# Tuning an antibody against a cyanobacterial capsid protein

The antibody covers a surface made mostly of β-strands on its target, a capsid protein from Cyanobacteriota. Exposed valines, tyrosines and a leucine offer places for nonpolar packing, while the serines, glutamates and lysine among them can form hydrogen bonds or salt bridges.

Target sequence: MSTLNQLNAIDETLFTELTAEQSEIVEGGMFLKIYSIESVVSRADVAGADDAYIKFQGNKVWGDKTMSTGDVRSVNVLRYFDKTFETVSLFDEDWGRDDHLGSFTVSRPTNGLAVASVSGSGSKYNVYYEVYA

Starting heavy and light variable domains: VH: EVKLLESGGGLVKPGGSLKLSCTASGIDFEESHLSWVRQIPEKRLEWVASIYPFDRTRYPDSVAGRFTISRDNVRNILYLQMSSLRSEDTALYYCARGTQLDYWGQGTLVTVSS VL: DIVMTQAAFSNPVTLGTSASISCRSTKSVVHDNDYYQLYWYLQKPGQSPQLLIYQADIRASGVPNRFSSSGSGTDFTLRISRVEAEDVGVYYCAQSYQLTLTFGGGTKLEIK

Structure prediction before any mutation:
């Protein structure tokens, strides 16, 4: 029990990497941890399922994963940001142009697990995340 | 098909402890969001605990520090460890799946009485 | 915590007519993207609760289209057109804003 705290091995490794020098780098920035996403409704695609992926800071950080209504997928992504606000965006990969499934902003510590509810292209998702300094 | 079955309820004295179990089938257990919800004898529903992937947990203030939700992903069992039980914890305890609680078990009765 | 308030009984209705059940929250249950974490459940006599509507206006799988929900901010209404005998039970609203779930006290549907 004591070895299975709220942090996983990746989070512990990242905290270990925050040495004195890296503390100055983090002083003005924050960490975003995305734990999982949940499809409330997957309707961006004709087949009734999305091929979901996540973008952050212009990069795909997770996906593609098939998401049907009610599906929950582990994400387990940790990213640093130092701007006042950053945007997390969800997309459905499709032939031609990908559909935007919604976005939310991160800016302040969440004080534990938080949820962002996003929608777009007929789909609705919950994103489970944490922001900390 | 999703099936949830609670067990471990019973009679316990105030200040005592009890551990509830919920067996689950038909779901991707490790990836699932799971909750305990209780129904007080006046038919009110009260959320008690939730667990999310990577064992992130949430509790209302009424049970924080007294109840612990956990799970065994090998055996597909959700647990609720209850301690420092009070008479107001007397209820039928359900496990339920998802953020929207789209599947519910039949409940297990916990009675806290002298 | 956000308190959800319901009347204990609906206005009695005749089978085949419509019913409305109201729910009020003490704070808005809207997320930043105008995305409501509002739910409706039905508990039929002797049964566990069953999900009827989630996200304020989406019917759960298998729920007839005669059930609908509307509202905004702090005031929400479940409507049942063409009430049937099987609709008898207690209707609960609930919200999960910021992962803190609270239920209304329930409204018993009464049929004349």
């Amino acid at each position: 029990m004591s070895t299975l705290n709220q942090l996983n091995a990746i989070d512990e490794t990242l905290f270990t990497e925050l040495t004195a020098e890296q503390s100055e780098i983090v002083e003005g920035g924050m960490f975003l941890k995305i734990y999982s996403i949940e499809s409330v409704v997957s309707r961006a695609d004709v087949a009734g399922a999305d091929d979901a992926y996540i973008k952050f800071q212009g990069n795909k950080v997770w996906g593609d994963k098939t998401m049907s209504t009610g599906d929950v997928r582990s994400v387990n992504v940790l990213r640093y940001f130092d701007k006042t606000f950053e945007t997390v965006s969800l997309f459905d990969e499709d032939w031609g142009r990908d559909d935007h499934l919604g976005s939310f902003t991160v800016s302040r510590p969440t004080n534990g697990l938080a949820v962002a509810s996003v929608s777009g292209s007929g789909s609705k998702y919950n994103v489970y995340y944490e922001v900390y300094a | 098909e999703v099936k949830l079955l609670e067990s471990g309820g019973g009679l316990v004295k105030p200040g005592g402890s009890l551990k509830l179990s919920c067996t689950a089938s038909g779901i991707d257990f490790e990836e699932s969001h799971l909750s305990w919800v209780r129904q007080i004898p006046e038919k009110r529903l009260e959320w008690v605990a939730s667990i999310y992937p990577f064992d992130r947990t949430r509790y209302p203030d009424s049970v924080a520090g007294r109840f612990t939700i956990s799970r065994d992903n090998v055996r597909n069992i959700l647990y609720l460890q209850m301690s420092s039980l009070r008479s107001e914890d007397t209820a039928l305890y359900y496990c339920a799946r998802g953020t929207q609680l789209d599947y519910w078990g039949q409940g297990t009765l916990v009675t806290v009485s002298s | 915590d956000i308190v959800m308030t319901q009347a204990a009984f609906s206005n009695p209705v005749t089978l085949g007519t419509s019913a409305s059940i109201s729910c009020r929250s003490t704070k808005s249950v809207v997320h930043d993207n105008d995305y409501y974490q509002l739910y409706w459940y039905l508990q039929k006599p002797g049964q566990s609760p069953q999900l009827l509507i989630y996200q304020a206006d989406i019917r759960a799988s298998g729920v007839p289209n005669r059930f609908s929900s509307s509202g905004s901010g702090t005031d929400f209404t479940l409507r049942i057109s063409r009430v049937e005998a099987e609709d008898v039970g207690v209707y609960y609203c609930a919200q999960s804003y910021q992962l803190t779930l609270t239920f209304g006290g329930g409204t018993k549907l009464e049929i004349k």

Numbering runs sequentially along each chain, without a standard antibody scheme. However plausible they look, the structures and binding effects described here are computed, not measured. Each candidate is made from the best design so far, called the reference, and compared with it.

## Heavy H33Y

Replacing heavy H33 in CDR-H1 with tyrosine brings a large predicted loss. The histidine sits against target E38, V72 and Y128, whereas the candidate cannot be placed reliably on the target. The longer aromatic side chain may crowd this spot, although no dependable structure confirms it. The starting design remains the reference.

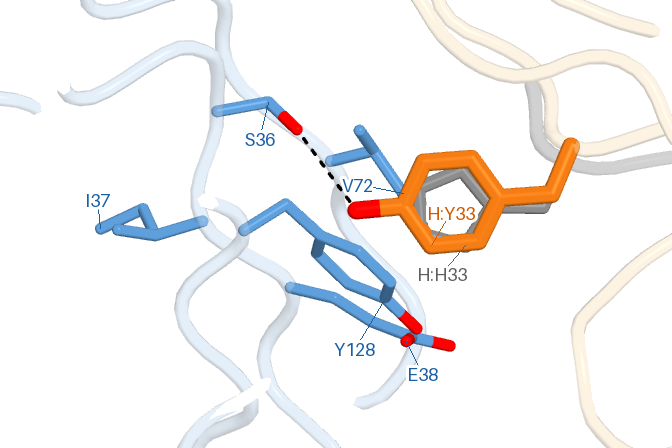
Heavy H33Y near target E38, V72 and Y128, with the old side chain in gray, the new one in orange and target residues in blue. Here and below, any dashes link polar atoms that lie close in one sampled model; the description keeps to bonds found in a majority of the models.

## Light Y35F

Light Y35F removes a hydroxyl from CDR-L1, and predicted affinity increases sharply. The tyrosine touches target S117 and K124. Phenylalanine keeps both and also reaches V40, V118, Y125 and N126, which suggests that the ring settles more fully against the strands without a polar tip to accommodate.

Nearby, the backbone of light D34 gains a hydrogen bond to target K124. Light Y54 loses its bond to the target V40 backbone, and light I58 eases away from target V41. This candidate becomes the reference.

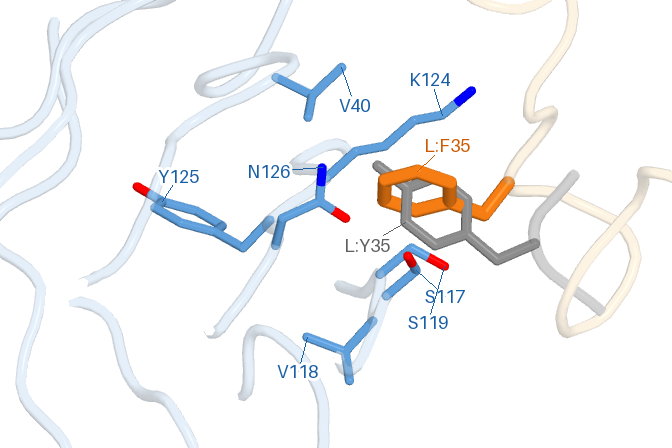
Light Y35F beside target V40, S117, V118, K124, Y125 and N126.

## Light Y54S and I58E

This candidate pairs light Y54S in the framework with light I58E in CDR-L2, and it is inferior by the score. Where isoleucine only grazes target V41, glutamate rests against V41 and K124 and forms a salt bridge with the lysine, as does light D57. Serine, however, gives up the tyrosine's packing against target V40, and light D34 and Q55 lose their hydrogen bonds to target K124.

The new charge pairs apparently fail to repay these losses, perhaps because exposed salt bridges compete with water. Neither substitution is kept.

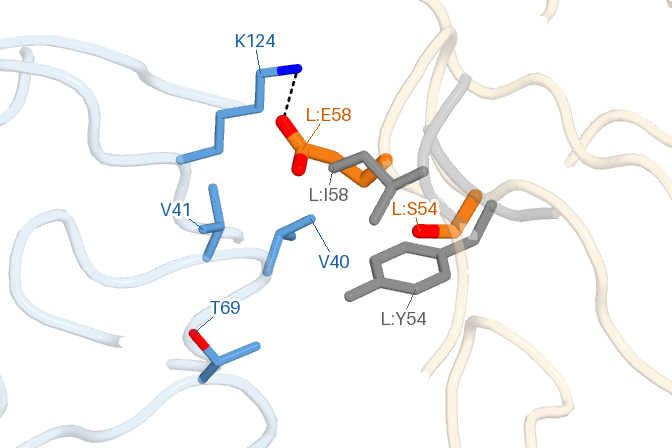
Light Y54S and I58E with target V40, V41, T69 and K124.

## Heavy R56H with light D34E and L99R

Combining heavy R56H in CDR-H2, light D34E in CDR-L1 and light L99R in CDR-L3 produces a large predicted loss. In the reference, heavy R56 lies against target Y35 and L113 and forms a salt bridge with E130. Light D34 bonds through its backbone to target K124, and light L99 covers target L113, A114, V115 and Y128.

No trustworthy arrangement emerges for the candidate, which is discarded. Histidine could forfeit the salt bridge, and arginine brings charge to a largely nonpolar patch, but the effects cannot be separated.

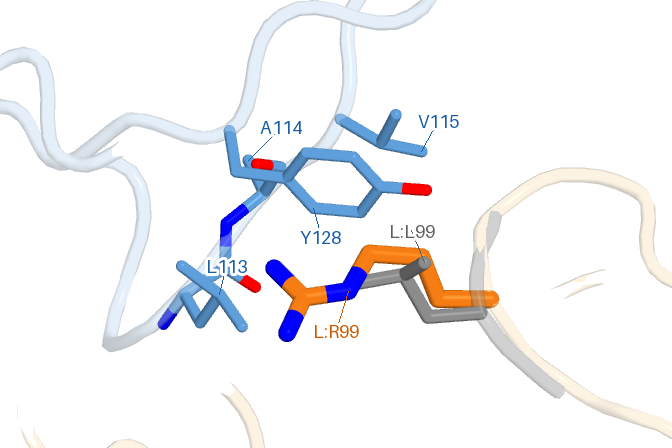
Light L99R, laid onto the reference pose, near target L113, A114, V115 and Y128.

## Heavy H33L and F54G

With heavy H33L in CDR-H1 and heavy F54G in CDR-H2, predicted affinity decreases steeply. Leucine keeps the histidine's contact with target Y128 but not V72. Phenylalanine spans target Y35, S74 and N76, whereas glycine scarcely reaches Y35. Heavy R58 also loses a hydrogen bond to the target L113 backbone.

Glycine removes packing surface and may loosen the loop, though the leucine could share the cost. The reference stands.

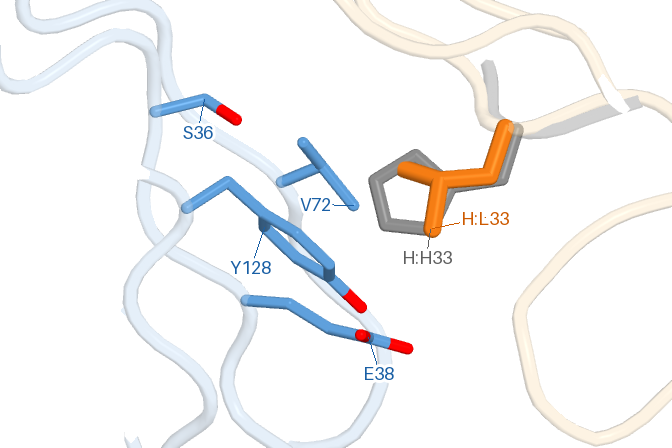
Heavy H33L among target S36, E38, V72 and Y128.

## Light F35V and L99A

A candidate carrying light F35V and L99A is far inferior by the score and is dropped. Both substitutions shrink broadly engaged side chains: the CDR-L1 ring lying by target V40, S117 and K124, and the CDR-L3 leucine on the patch around target V115. Lost nonpolar packing is a reasonable inference, but the modelled complex is too uncertain to show new contacts.

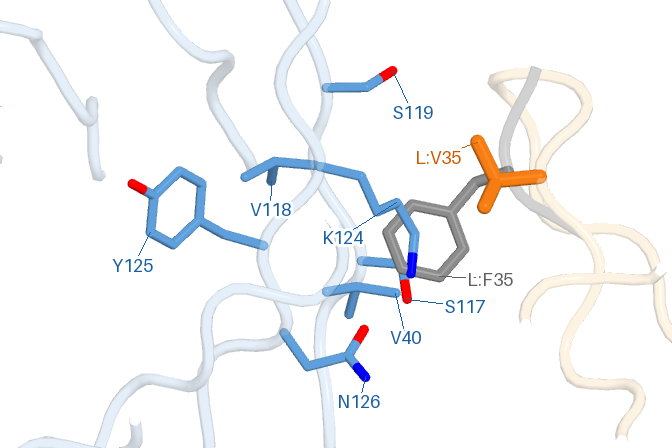
Light F35V with target V40, S117, K124 and their neighbors.

## Light Y54M

On its own, the framework substitution light Y54M gives a large predicted loss. Tyrosine leans on target V40, while methionine finds no stable partner. Across the interface, heavy E31 and T99 lose hydrogen bonds to target S74 and E38, respectively, and heavy R56 leaves target L113, although heavy H33 gains a bond to target S36.

A rigid ring may help seat the antibody in a way that a flexible chain cannot. The tyrosine stays.

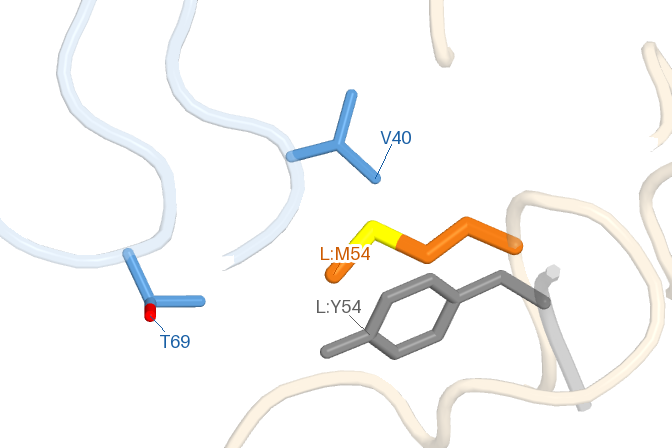
Light Y54M near target V40 and T69.

## Heavy H33I and T99S

Heavy H33I in CDR-H1 and heavy T99S in CDR-H3 together yield a predicted gain. Isoleucine touches target Y128 but lacks the histidine's contact with V72. Serine preserves the threonine's hydrogen bond to target E38 and drops the one to Y128.

These sparser contacts do not explain the gain, and neither substitution can be credited alone. Both enter the new reference.

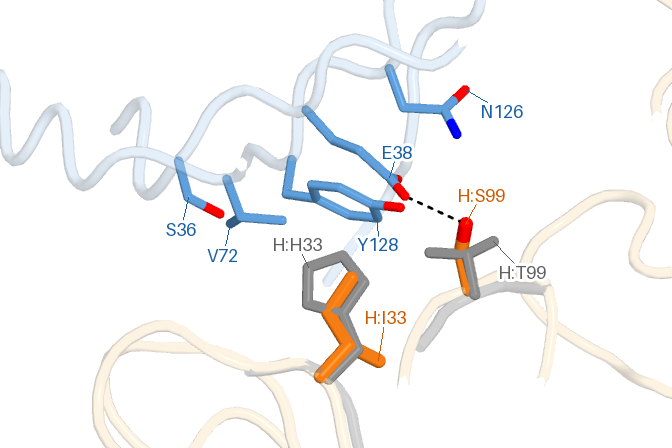
Heavy H33I and T99S beside target E38, V72 and Y128.

## Heavy R56V with light L99V

Predicted affinity decreases greatly when heavy R56V accompanies light L99V. The CDR-H2 valine still meets target Y35 and L113 but cannot form the salt bridge to E130. The CDR-L3 valine retains only target V115, releasing L113, A114 and Y128.

The antibody shifts, and a new hydrogen bond from the heavy S99 backbone to target E38 seems insufficient to offset the lost charge pairing and packing. The reference is unchanged.

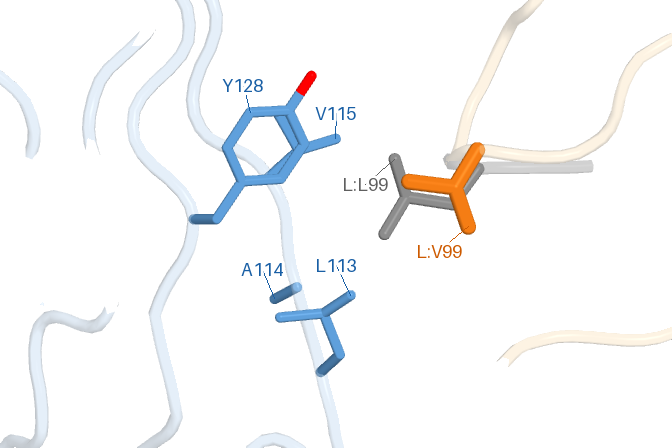
Light L99V with target L113, A114, V115 and Y128.

## Heavy P53L with light Y54F and L99Y

Heavy P53L, light Y54F and light L99Y leave predicted affinity essentially unchanged. In CDR-H2, leucine extends the proline's contact with target S36 to V72 and S74, while heavy E31 loses a hydrogen bond to S74. The framework phenylalanine stays against target V40, so that contact appears not to need a hydroxyl. The CDR-L3 tyrosine holds only target V115 from the leucine's former patch.

Gains and losses may cancel here. None of these substitutions is carried forward.

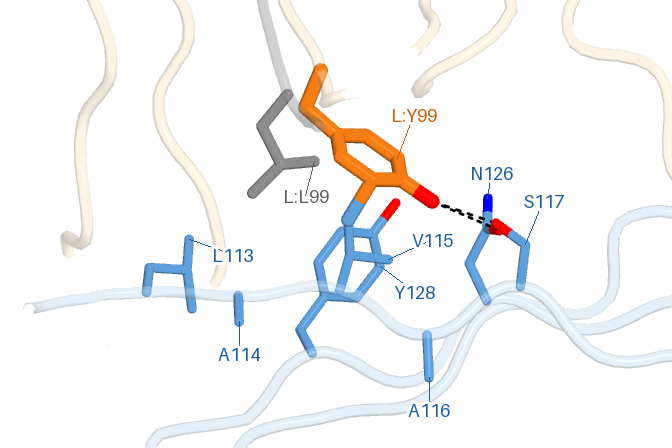
Light L99Y near target L113, V115, S117 and Y128.

## Heavy S99L

Substituting leucine for heavy S99 makes the candidate inferior by the score. Serine hydrogen-bonds to target E38, but leucine merely brushes E38, N126 and Y128. Light L99 also loses contact with target A114. The target's carboxylate probably prefers a small hydrogen-bond donor to a hydrocarbon neighbor, and serine is retained.

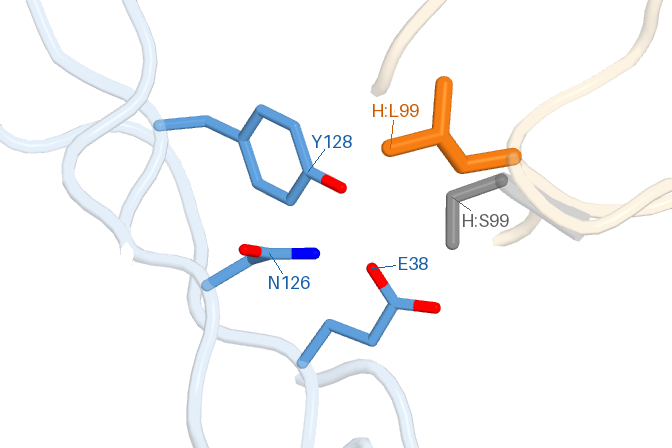
Heavy S99L beside target E38, N126 and Y128.

## Heavy F54L and R58Q with light Q37F

This candidate joins heavy F54L and R58Q in CDR-H2 with light Q37F in CDR-L1, and it is superior by the score. Leucine maintains packing with target Y35 and N76 while releasing S74. Heavy Q58, like the arginine before it, only skims target L113. Light F37 trades a hydrogen bond to target S117 for packing against it.

Heavy I33 and P53 now reach target V72, and light D34 gains a hydrogen bond to target S119. A closer overall fit may explain the result, though no single substitution is isolated. All three pass into the reference.

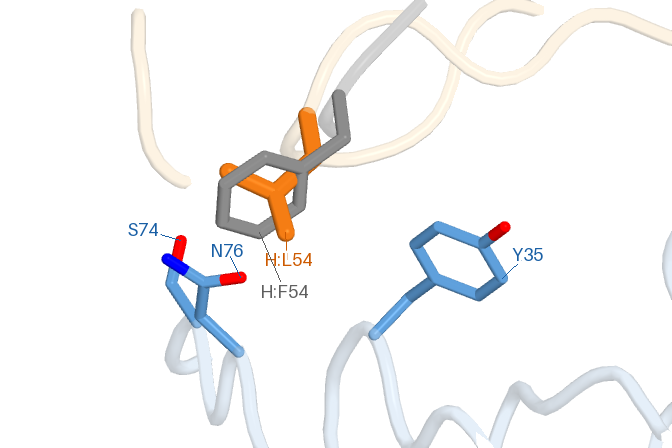
Heavy F54L with target Y35, S74 and N76.

## Heavy S99N with light L99K

A large predicted loss follows heavy S99N and light L99K, in CDR-H3 and CDR-L3. Asparagine may disturb the bond that serine makes to target E38, and lysine puts a charge where leucine covers the nonpolar patch around target V115. Both ideas are tentative because the candidate's placement is unresolved. Neither substitution is adopted.

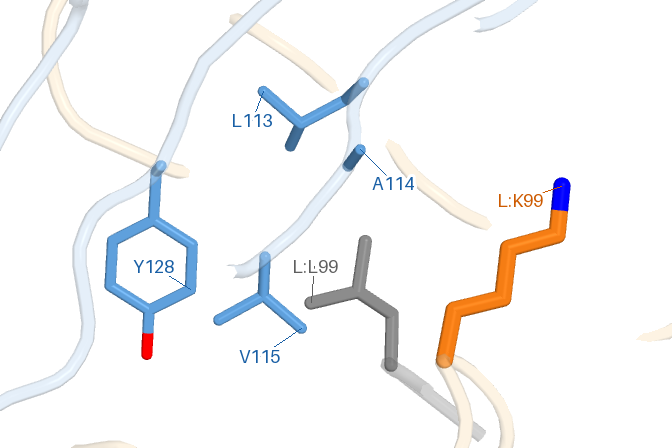
Light L99K, superimposed on the reference pose, beside target L113, A114, V115 and Y128.

## Heavy Y52V and P53F with light F35Y

Heavy Y52V and P53F in CDR-H2, together with the reversion light F35Y, make a candidate that is far inferior by the score. In the reference, heavy Y52 meets target L113 and Y128, heavy P53 meets target S36 and V72, and light F35 meets target V40, S117 and K124.

The candidate has no reliable binding geometry to compare. Restoring the hydroxyl undoes an earlier predicted gain and probably contributes, but reshaping CDR-H2 may also matter. The reference holds.

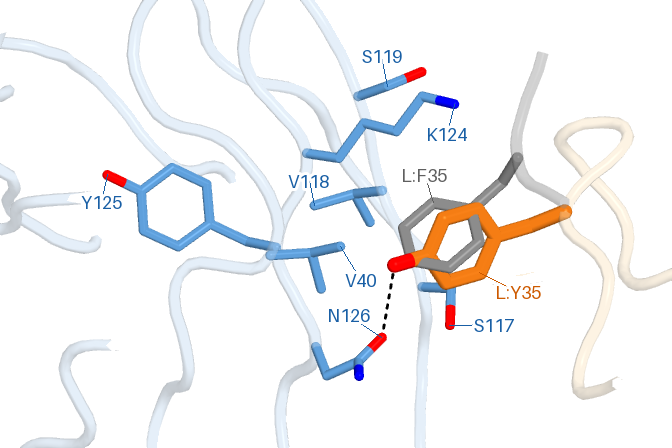
Light F35Y among target V40, S117, S119 and K124.

## The resulting antibody

The best design carries heavy H33I, F54L, R58Q and T99S with light Y35F and Q37F. It shows a large predicted gain over the start, and its interface is modelled with confidence.

Final sequence: VH: EVKLLESGGGLVKPGGSLKLSCTASGIDFEESILSWVRQIPEKRLEWVASIYPLDRTQYPDSVAGRFTISRDNVRNILYLQMSSLRSEDTALYYCARGSQLDYWGQGTLVTVSS VL: DIVMTQAAFSNPVTLGTSASISCRSTKSVVHDNDFYFLYWYLQKPGQSPQLLIYQADIRASGVPNRFSSSGSGTDFTLRISRVEAEDVGVYYCAQSYQLTLTFGGGTKLEIK

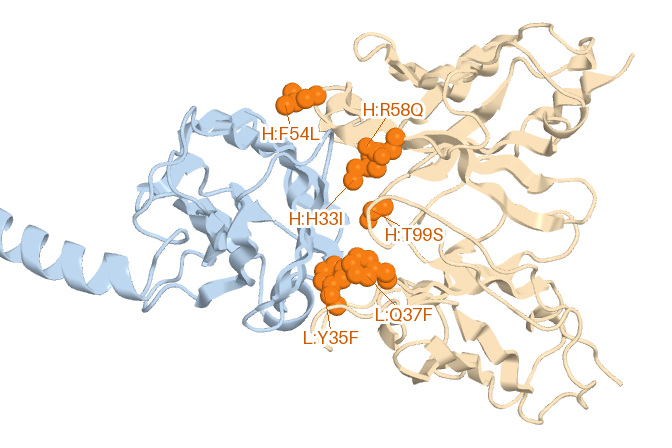
The whole final complex, with the target in pale blue, the antibody in pale orange and side chains that differ from the start as orange spheres.

## What this target wants from a binder

On the light chain, the predictions favor nonpolar packing. The clearest case is phenylalanine at light 35, against target V40, S117 and K124. Light 54 appears to need an aromatic ring beside target V40, and phenylalanine is accommodated at light 37. Leucine at light 99 gives the fullest modelled coverage of target L113, A114, V115 and Y128, although its replacements all come with other substitutions.

On the heavy chain, they favor a small hydroxyl side chain at 99 for target E38 and arginine at 56 for target E130. Heavy E31 supplies hydrogen bonding to target S74, while heavy I33, Y52, P53 and L54 pack across the surface around target Y35, V72, L113 and Y128.

The predictions argue most directly against tyrosine at heavy 33 or light 35, methionine at light 54 and leucine at heavy 99. Combined substitutions also caution against charged or smaller residues at light 99, glycine at heavy 54, and giving up established packing for an added salt bridge.